Mutating a helical minibinder against a SUKH-3 immunity protein

A loop tryptophan, with hydrophobic and charged residues for company, was the landmark of this site on the SUKH-3 immunity protein of a toxin-antitoxin system. All structures and binding outcomes here were computed, and none was measured.

Target sequence: MTDDYSPETRRALDDAGWTPGRQVDITNLRHWLESSGFKVSEAAERFLPEFVGLVFNISGTGITCARTPFEFNPYLAEGEDDRFNEWGEEIGDILTPLGELENGLFFLGITGSGEVCLVETWVASFGAGKEALENLVRGVRPVVIRK

Starting minibinder, 65 residues: MSEEFEEMLAGMTQEEKKELYAEVKAELQAAKAIHKQGGNMTPEERERVDDLKFELYQMLFQIGA

Predicted starting complex, target first:
């Protein structure tokens, strides 16, 4: 039974504490997100139980960009509901926070269609599902969706 | 990224680029910490910070690719 991740990405996942079939109870997180003004999509409901709480302490040369640390912890987006909801309206899709990139300098989110994105004064997609993990871990530049 | 910024980066060694990246990153982290402690940015200061974030992220394409 394989997980289809490249060896480099699988190692980063293992080092962060990920295992095949990982599911964390997100009941409290979901309530917090909703009470804090965020919208929680079905894609976020699928992504967060697998990945929330993981920290990737990576750095160095990547494929098309330098690799930076990232983590999945939507609580780090406290107070940023306007940012995510306003971008959601602009791009026409719900954006739910996922965490941060580069030790807190950049927010990460997920669209209702499942794309993992950098969410700042621009929005750029790392792709969806396993592709997004591959691109974050291996250092592939995201595609700008909107500025 | 401005043409001047791109030309500046093109003329730098990888070590020089990494040093500049670290300086800008530290400036942004300091600005974030002040804001989180209740400091307010003017609209002009916020725009400057936002521009620096975009430039900092673009530098990753030049440093580690």

The tryptophan was the target's Trp122. The binder's third helix laid Lys53, Phe54 and Tyr57 against it, while the second helix offered Lys25 and Lys32 to the target's Glu102 and Glu100. A script chose the mutations, always in the binder, and applied each set to the best design so far.

Variant 1. The short version for D50N+E55Q+L56A: likely better binding, by prediction. On the third helix, Asn50 kept the old aspartate's contact with target Thr121, position 55 had no lasting partner, and Ala56 only grazed target Phe106, where leucine had packed. Shedding two negative charges may have suited a site rich in glutamates, but no mutation was tested alone. All three were carried forward.

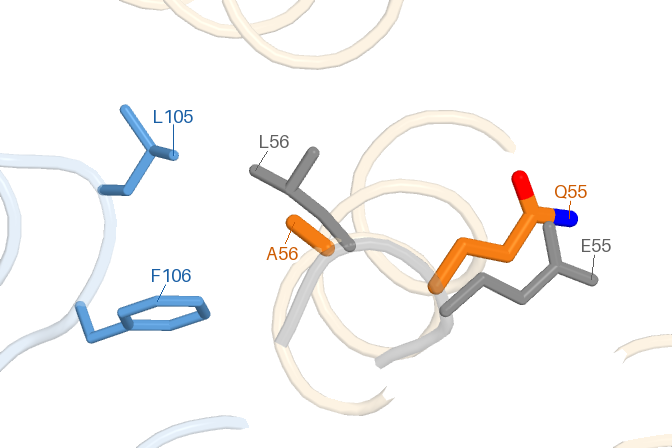
L56A and E55Q with target Leu105 and Phe106, showing old side chains in gray, new ones in orange and target residues in blue. These views use one predicted model apiece and draw its polar contacts as dashes; the text counts only contacts that most of the models share.

Variant 2. Modelled in complex with the target, L28Y+K32N+N50A was seemingly a much weaker binder than variant 1. On the second helix, Tyr28 stayed against target Leu105 and added a hydrogen bond to the target's Gly104 backbone, while Ala50 still met target Thr121. The short, neutral Asn32 lost both lysine's bond to that backbone and its salt bridge with target Glu100, plausibly the main cost.

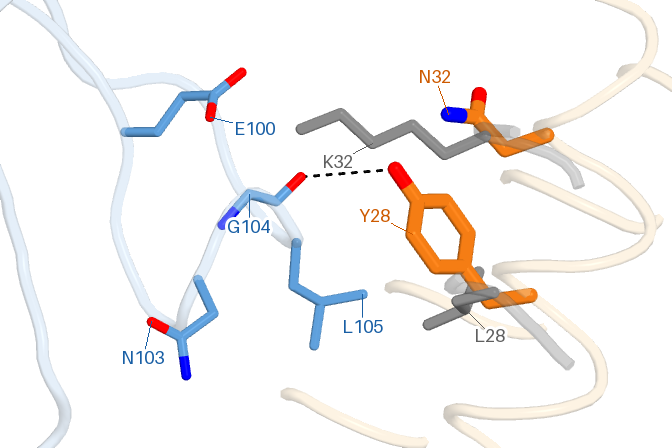
L28Y and K32N with target Glu100, Gly104 and Leu105.

Variant 3. Predicted binding by N50A+A56V+A65K trailed far behind that of the best design so far. Val56 restored packing against target Phe106, but Ala50 loosened on target Thr121, as did the terminal Lys65 on target Thr64. Binder Lys32 also lost its salt bridge, so several small losses may have added up.

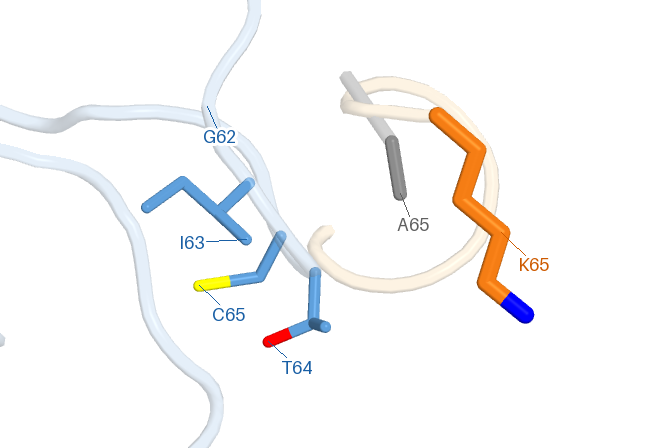
A65K with the target stretch from Gly62 to Cys65.

Variant 4. Model output for E6I+K25R+L60F: severely impaired binding. Position 6, on the first helix, stayed off the target, and Arg25 kept the salt bridge to target Glu102 while adding a bond to its backbone. Phe60 still met target Thr68, but the backbone hydrogen bonds from binder positions 60 and 64 to target Ala66 and Gly62 disappeared. The larger ring may have displaced the binder's tail, and new salt bridges from binder Arg46 did not compensate.

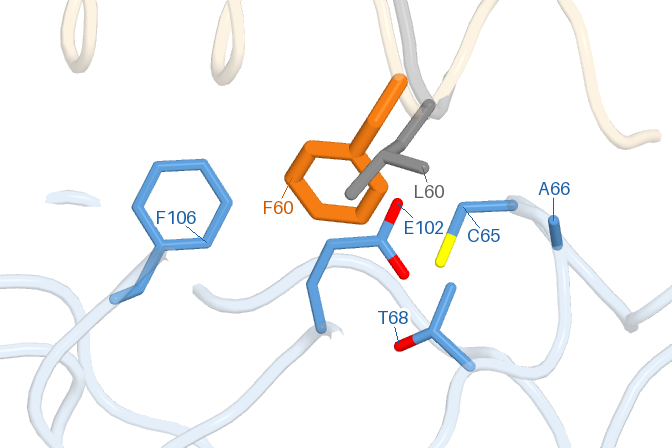
L60F with target Ala66, Thr68, Glu102 and Phe106.

Variant 5. In short, L28Y+Q29L+L60S was predicted to bind far worse. No reliable placement of the binder emerged, leaving only the old contacts as a guide. Binder Leu28 and Leu60 had rested on target Leu105 and Thr68, and Gln29 had bonded to the backbone of target Asn103. Leucine's side chain could not supply that bond, and serine offered little to pack with.

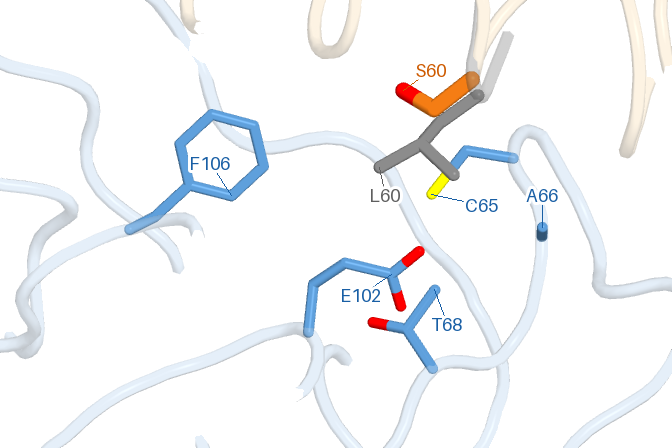
L60S with target Cys65, Ala66 and Thr68.

Variant 6. Y21D+K53F+L60M looked a much weaker binder when modelled, and its position on the target was uncertain. Binder Lys53 had paired with target Glu120 and bonded to the target's Leu105 backbone, neither of which a phenyl ring could do. Asp21 also put an acid where tyrosine had bonded to target Glu102. Either could have hurt, as could methionine in place of the branched Leu60.

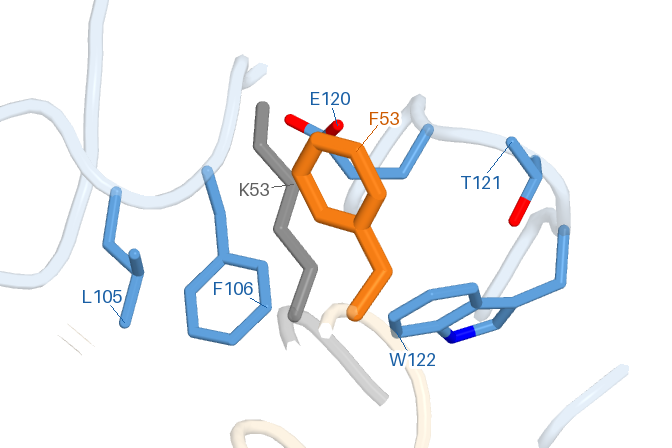
K53F with target Leu105, Glu120 and Trp122.

Variant 7. Computed binding by K25H+A56V+F61Q fell far short of variant 1, with no dependable model of the complex. Histidine, mostly neutral, was probably a poor stand-in for Lys25 opposite target Glu102. Gln61 removed the ring that had lain against target Cys65 and Arg141, and Val56 added bulk near target Phe106, but their effects could not be separated.

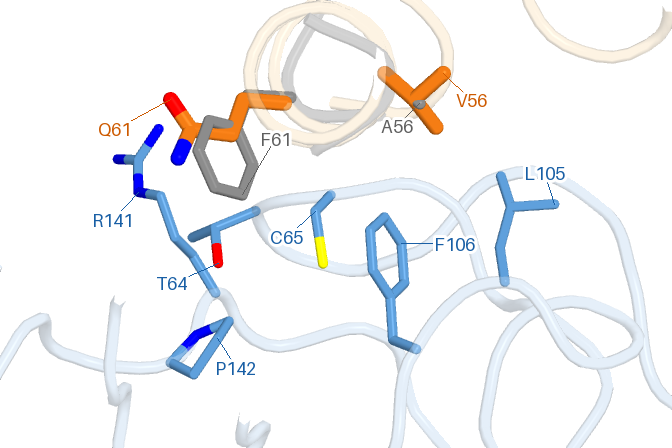
F61Q and A56V with target Cys65, Phe106 and Arg141.

Variant 8. For E6L+K32Q+K53M, the model returned greatly impaired binding. It could not settle on a bound arrangement. Binder Glu6 had made no lasting contact, so suspicion fell on the lysines, whose neutral replacements could not form salt bridges with target Glu100 and Glu120.

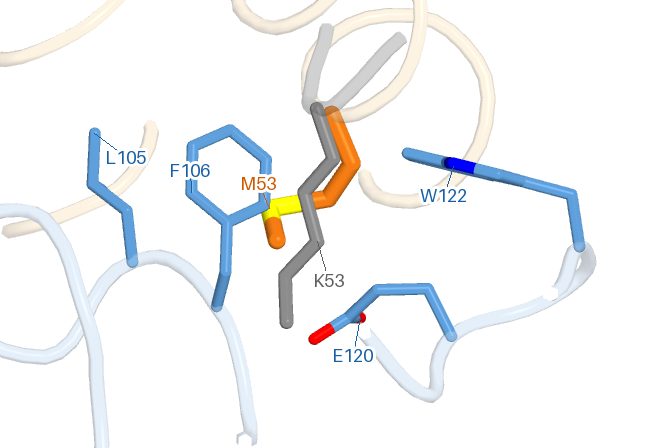
K53M with target Leu105, Phe106, Glu120 and Trp122.

Variant 9. The short prediction for L28A+F54Y+F61R: likely worse binding. Ala28 gave up most of leucine's contact with target Leu105, and Arg61 brought a positive charge up to target Arg141. Tyr54 sat against target Trp122 and Lys147 as phenylalanine had, which made lost packing and repulsion the likelier explanations.

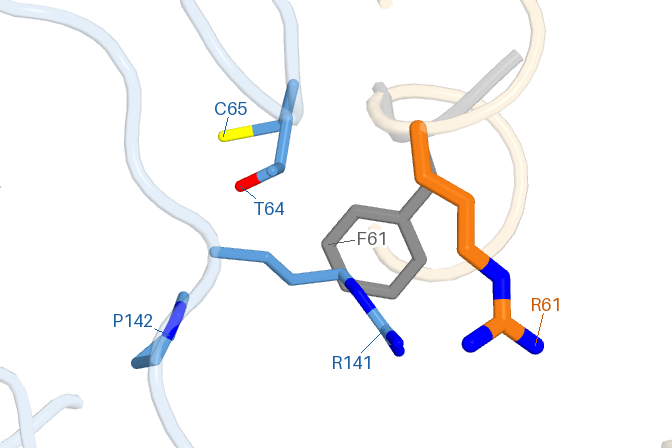
F61R with target Cys65, Arg141 and Pro142.

Variant 10. Modelled with the target, L28M+Q29A+N50H appeared a far weaker binder, and its placement could not be trusted. Ala29 lacked the amide that had reached target Asn103, while Met28 and His50 changed the shapes facing target Leu105 and Thr121. The old contacts did not readily explain so large a drop.

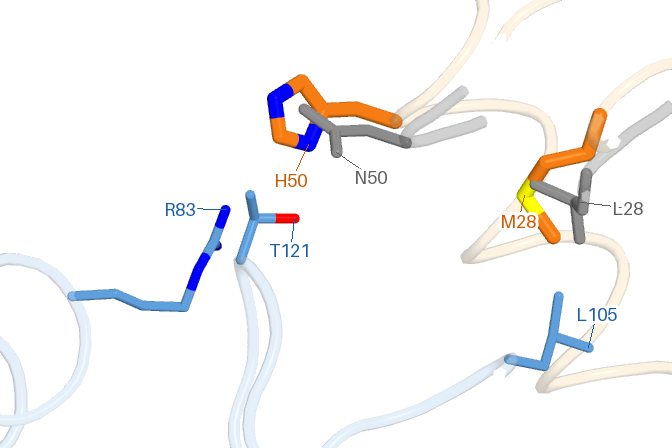
N50H and L28M with target Arg83, Leu105 and Thr121.

Variant 11. Expected binding by K53Y+L60H+G64H lagged far behind the best design so far, again without a credible complex. Tyr53 removed the charge facing target Glu120, and His60 put a polar ring where leucine had met target Thr68. A side chain at binder position 64 may also have hindered the loop shape that let glycine bond to target Gly62.

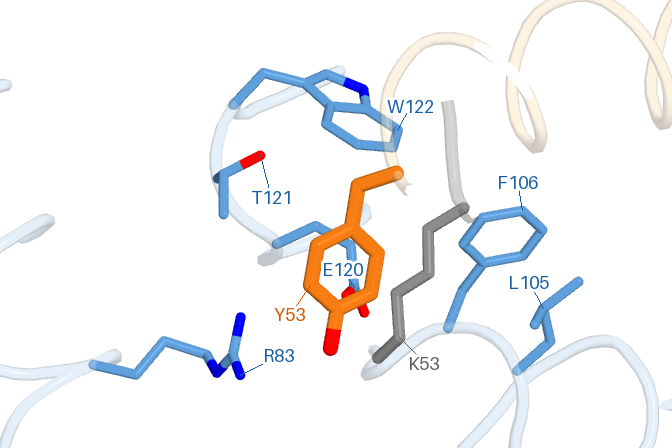
K53Y with target Arg83, Glu120 and Trp122.

Variant 12. Model output for K25M+Q29W+Y57V: sharply impaired binding, with no well-defined interface. Binder Tyr57 had nestled among target Phe106, Leu118, Trp122, Pro142 and Val144, and valine was probably too small to span that hydrophobic patch. The variant also lost the charge opposite target Glu102 and gained a bulky Trp29, so the blame could have been shared.

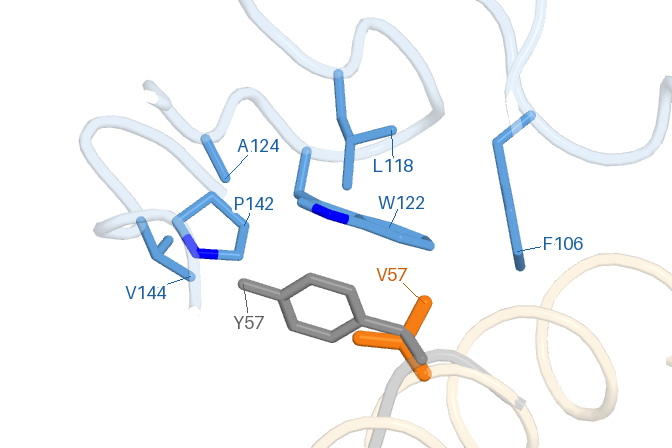
Y57V with target Phe106, Leu118, Trp122, Pro142 and Val144.

Variant 13. In brief, E6D+Q29K+L60I was predicted to bind much worse. Asp6 stayed clear of the target, and Lys29 dropped the bond to target Asn103. Ile60 kept leucine's contacts and added target Glu102 and Phe106. Elsewhere, binder Lys32 lost its salt bridge and Gly64 its backbone bond, suggesting that the extra packing came with a poorer overall fit.

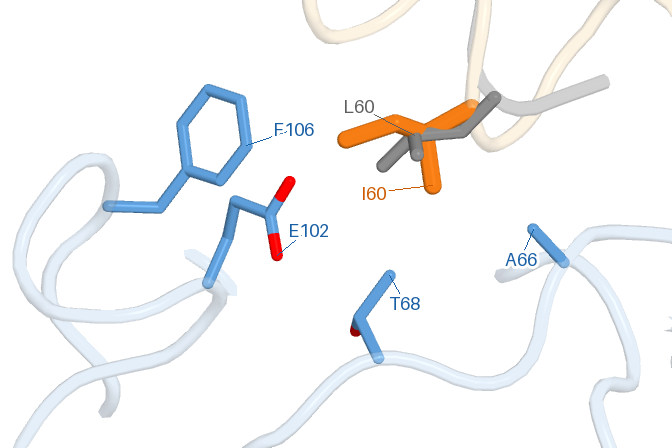
L60I with target Ala66, Thr68, Glu102 and Phe106.

Variant 14. In the modelled complex, Y21F+K25G+F54V seemed a weaker binder than variant 1. Target Glu102 lost its polar partners, since Phe21 had no hydroxyl and Gly25 no charge. Val54 held on to target Trp122 but not Lys147, and binder Leu60 lost its backbone bond. Leaving a glutamate beside a nonpolar ring was one plausible cost.

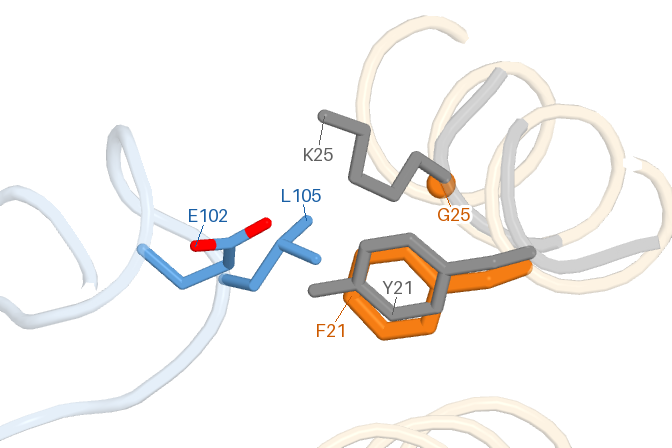
Y21F and K25G with target Glu102 and Leu105.

Variant 15. Predicted binding by Y57F+F61S+Q62H surpassed that of variant 1. On the third helix, Phe57 kept tyrosine's hydrophobic contacts and also engaged target Arg141, through packing and a backbone hydrogen bond. Ser61 hydrogen-bonded to the same arginine, where phenylalanine had only packed, and position 62 remained without a partner. A better match to that arginine may have explained the gain, though no mutation was isolated. All three were carried forward.

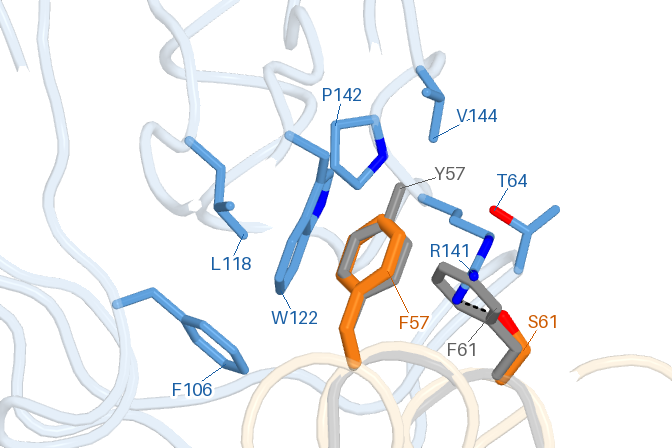
Y57F and F61S with target Phe106, Trp122, Arg141 and Pro142.

Variant 16. Model output for S2D+E15A+Q29F: binding about level with variant 15. Binder Gln29 no longer had a steady partner in that design, and Phe29 leaned on target Asn103 and Leu105. Asp2 only brushed target Lys147, and position 15 stayed out of the interface. The added contacts brought no clear benefit, and the mutations were not kept.

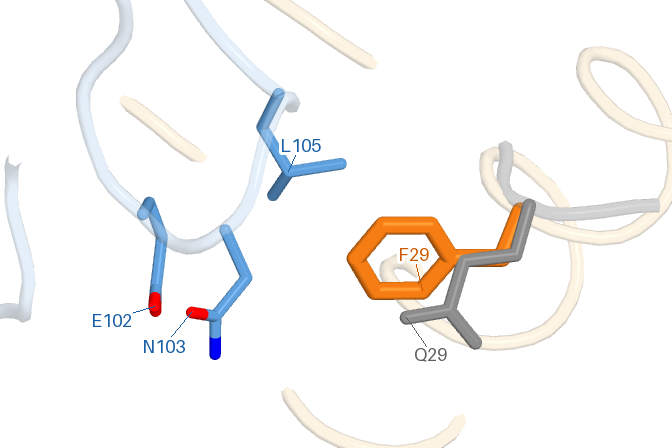
Q29F with target Glu102, Asn103 and Leu105.

Variant 17. The short version for K32H+F54Y+A56P: far worse predicted binding than variant 15. His32 lost the salt bridge to target Glu100, while Tyr54 kept phenylalanine's contacts. Pro56 pressed against target Leu105 and Phe106, but proline, lacking a backbone NH, may have distorted the binder's third helix right beside Phe57.

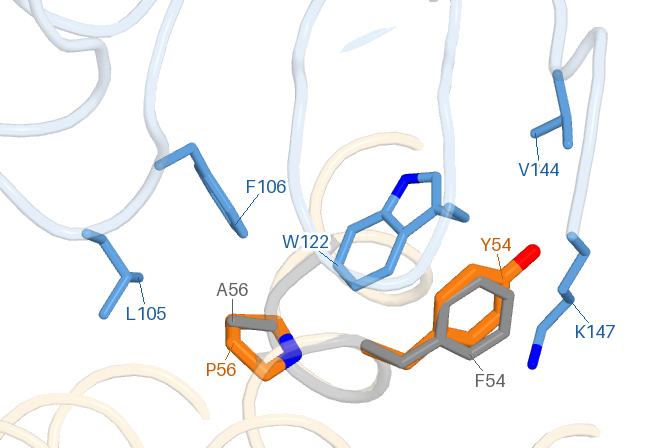
F54Y and A56P with target Leu105, Phe106, Trp122 and Lys147.

The best design overall was variant 15, which carried D50N+E55Q+L56A+Y57F+F61S+Q62H and was predicted to bind far better than the start, with a confidently modelled interface.

Final sequence: MSEEFEEMLAGMTQEEKKELYAEVKAELQAAKAIHKQGGNMTPEERERVNDLKFQAFQMLSHIGA

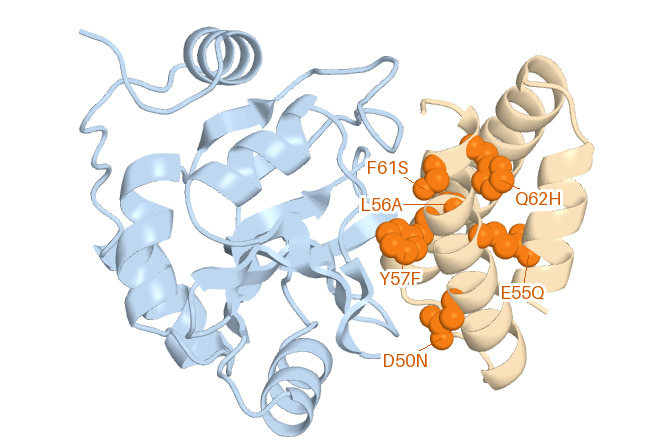
The final complex, with the target in pale blue, the binder in pale orange and side chains that differ from the start as orange spheres.

The predictions favored a hydrophobic center ringed by matched polar groups. At the center, they preferred an aromatic ring at binder position 57, phenylalanine in the best design, on the target's Phe106, Leu118 and Trp122 patch. Binder Phe54 covered the same tryptophan, and Leu28 lay on target Leu105. Around these, they favored binder lysines at 25, 32 and 53 facing target Glu102, Glu100 and Glu120 respectively, with the binder's Tyr21 hydroxyl also serving the first of those acids. The best design had neutral Asn50, small Ala56 and a small polar Ser61 beside target Arg141, while its Leu60 and Gly64 held backbone bonds to target Ala66 and Gly62.

The changes to avoid, on the same predictions, were neutralizing those lysines, shrinking the central rings, placing a positive charge by target Arg141, putting proline in the third helix and replacing binder Leu60, even with isoleucine. Extra contacts did not make up for lost salt bridges and backbone bonds. Because every variant carried three mutations, each of these preferences remained an inference from combined changes.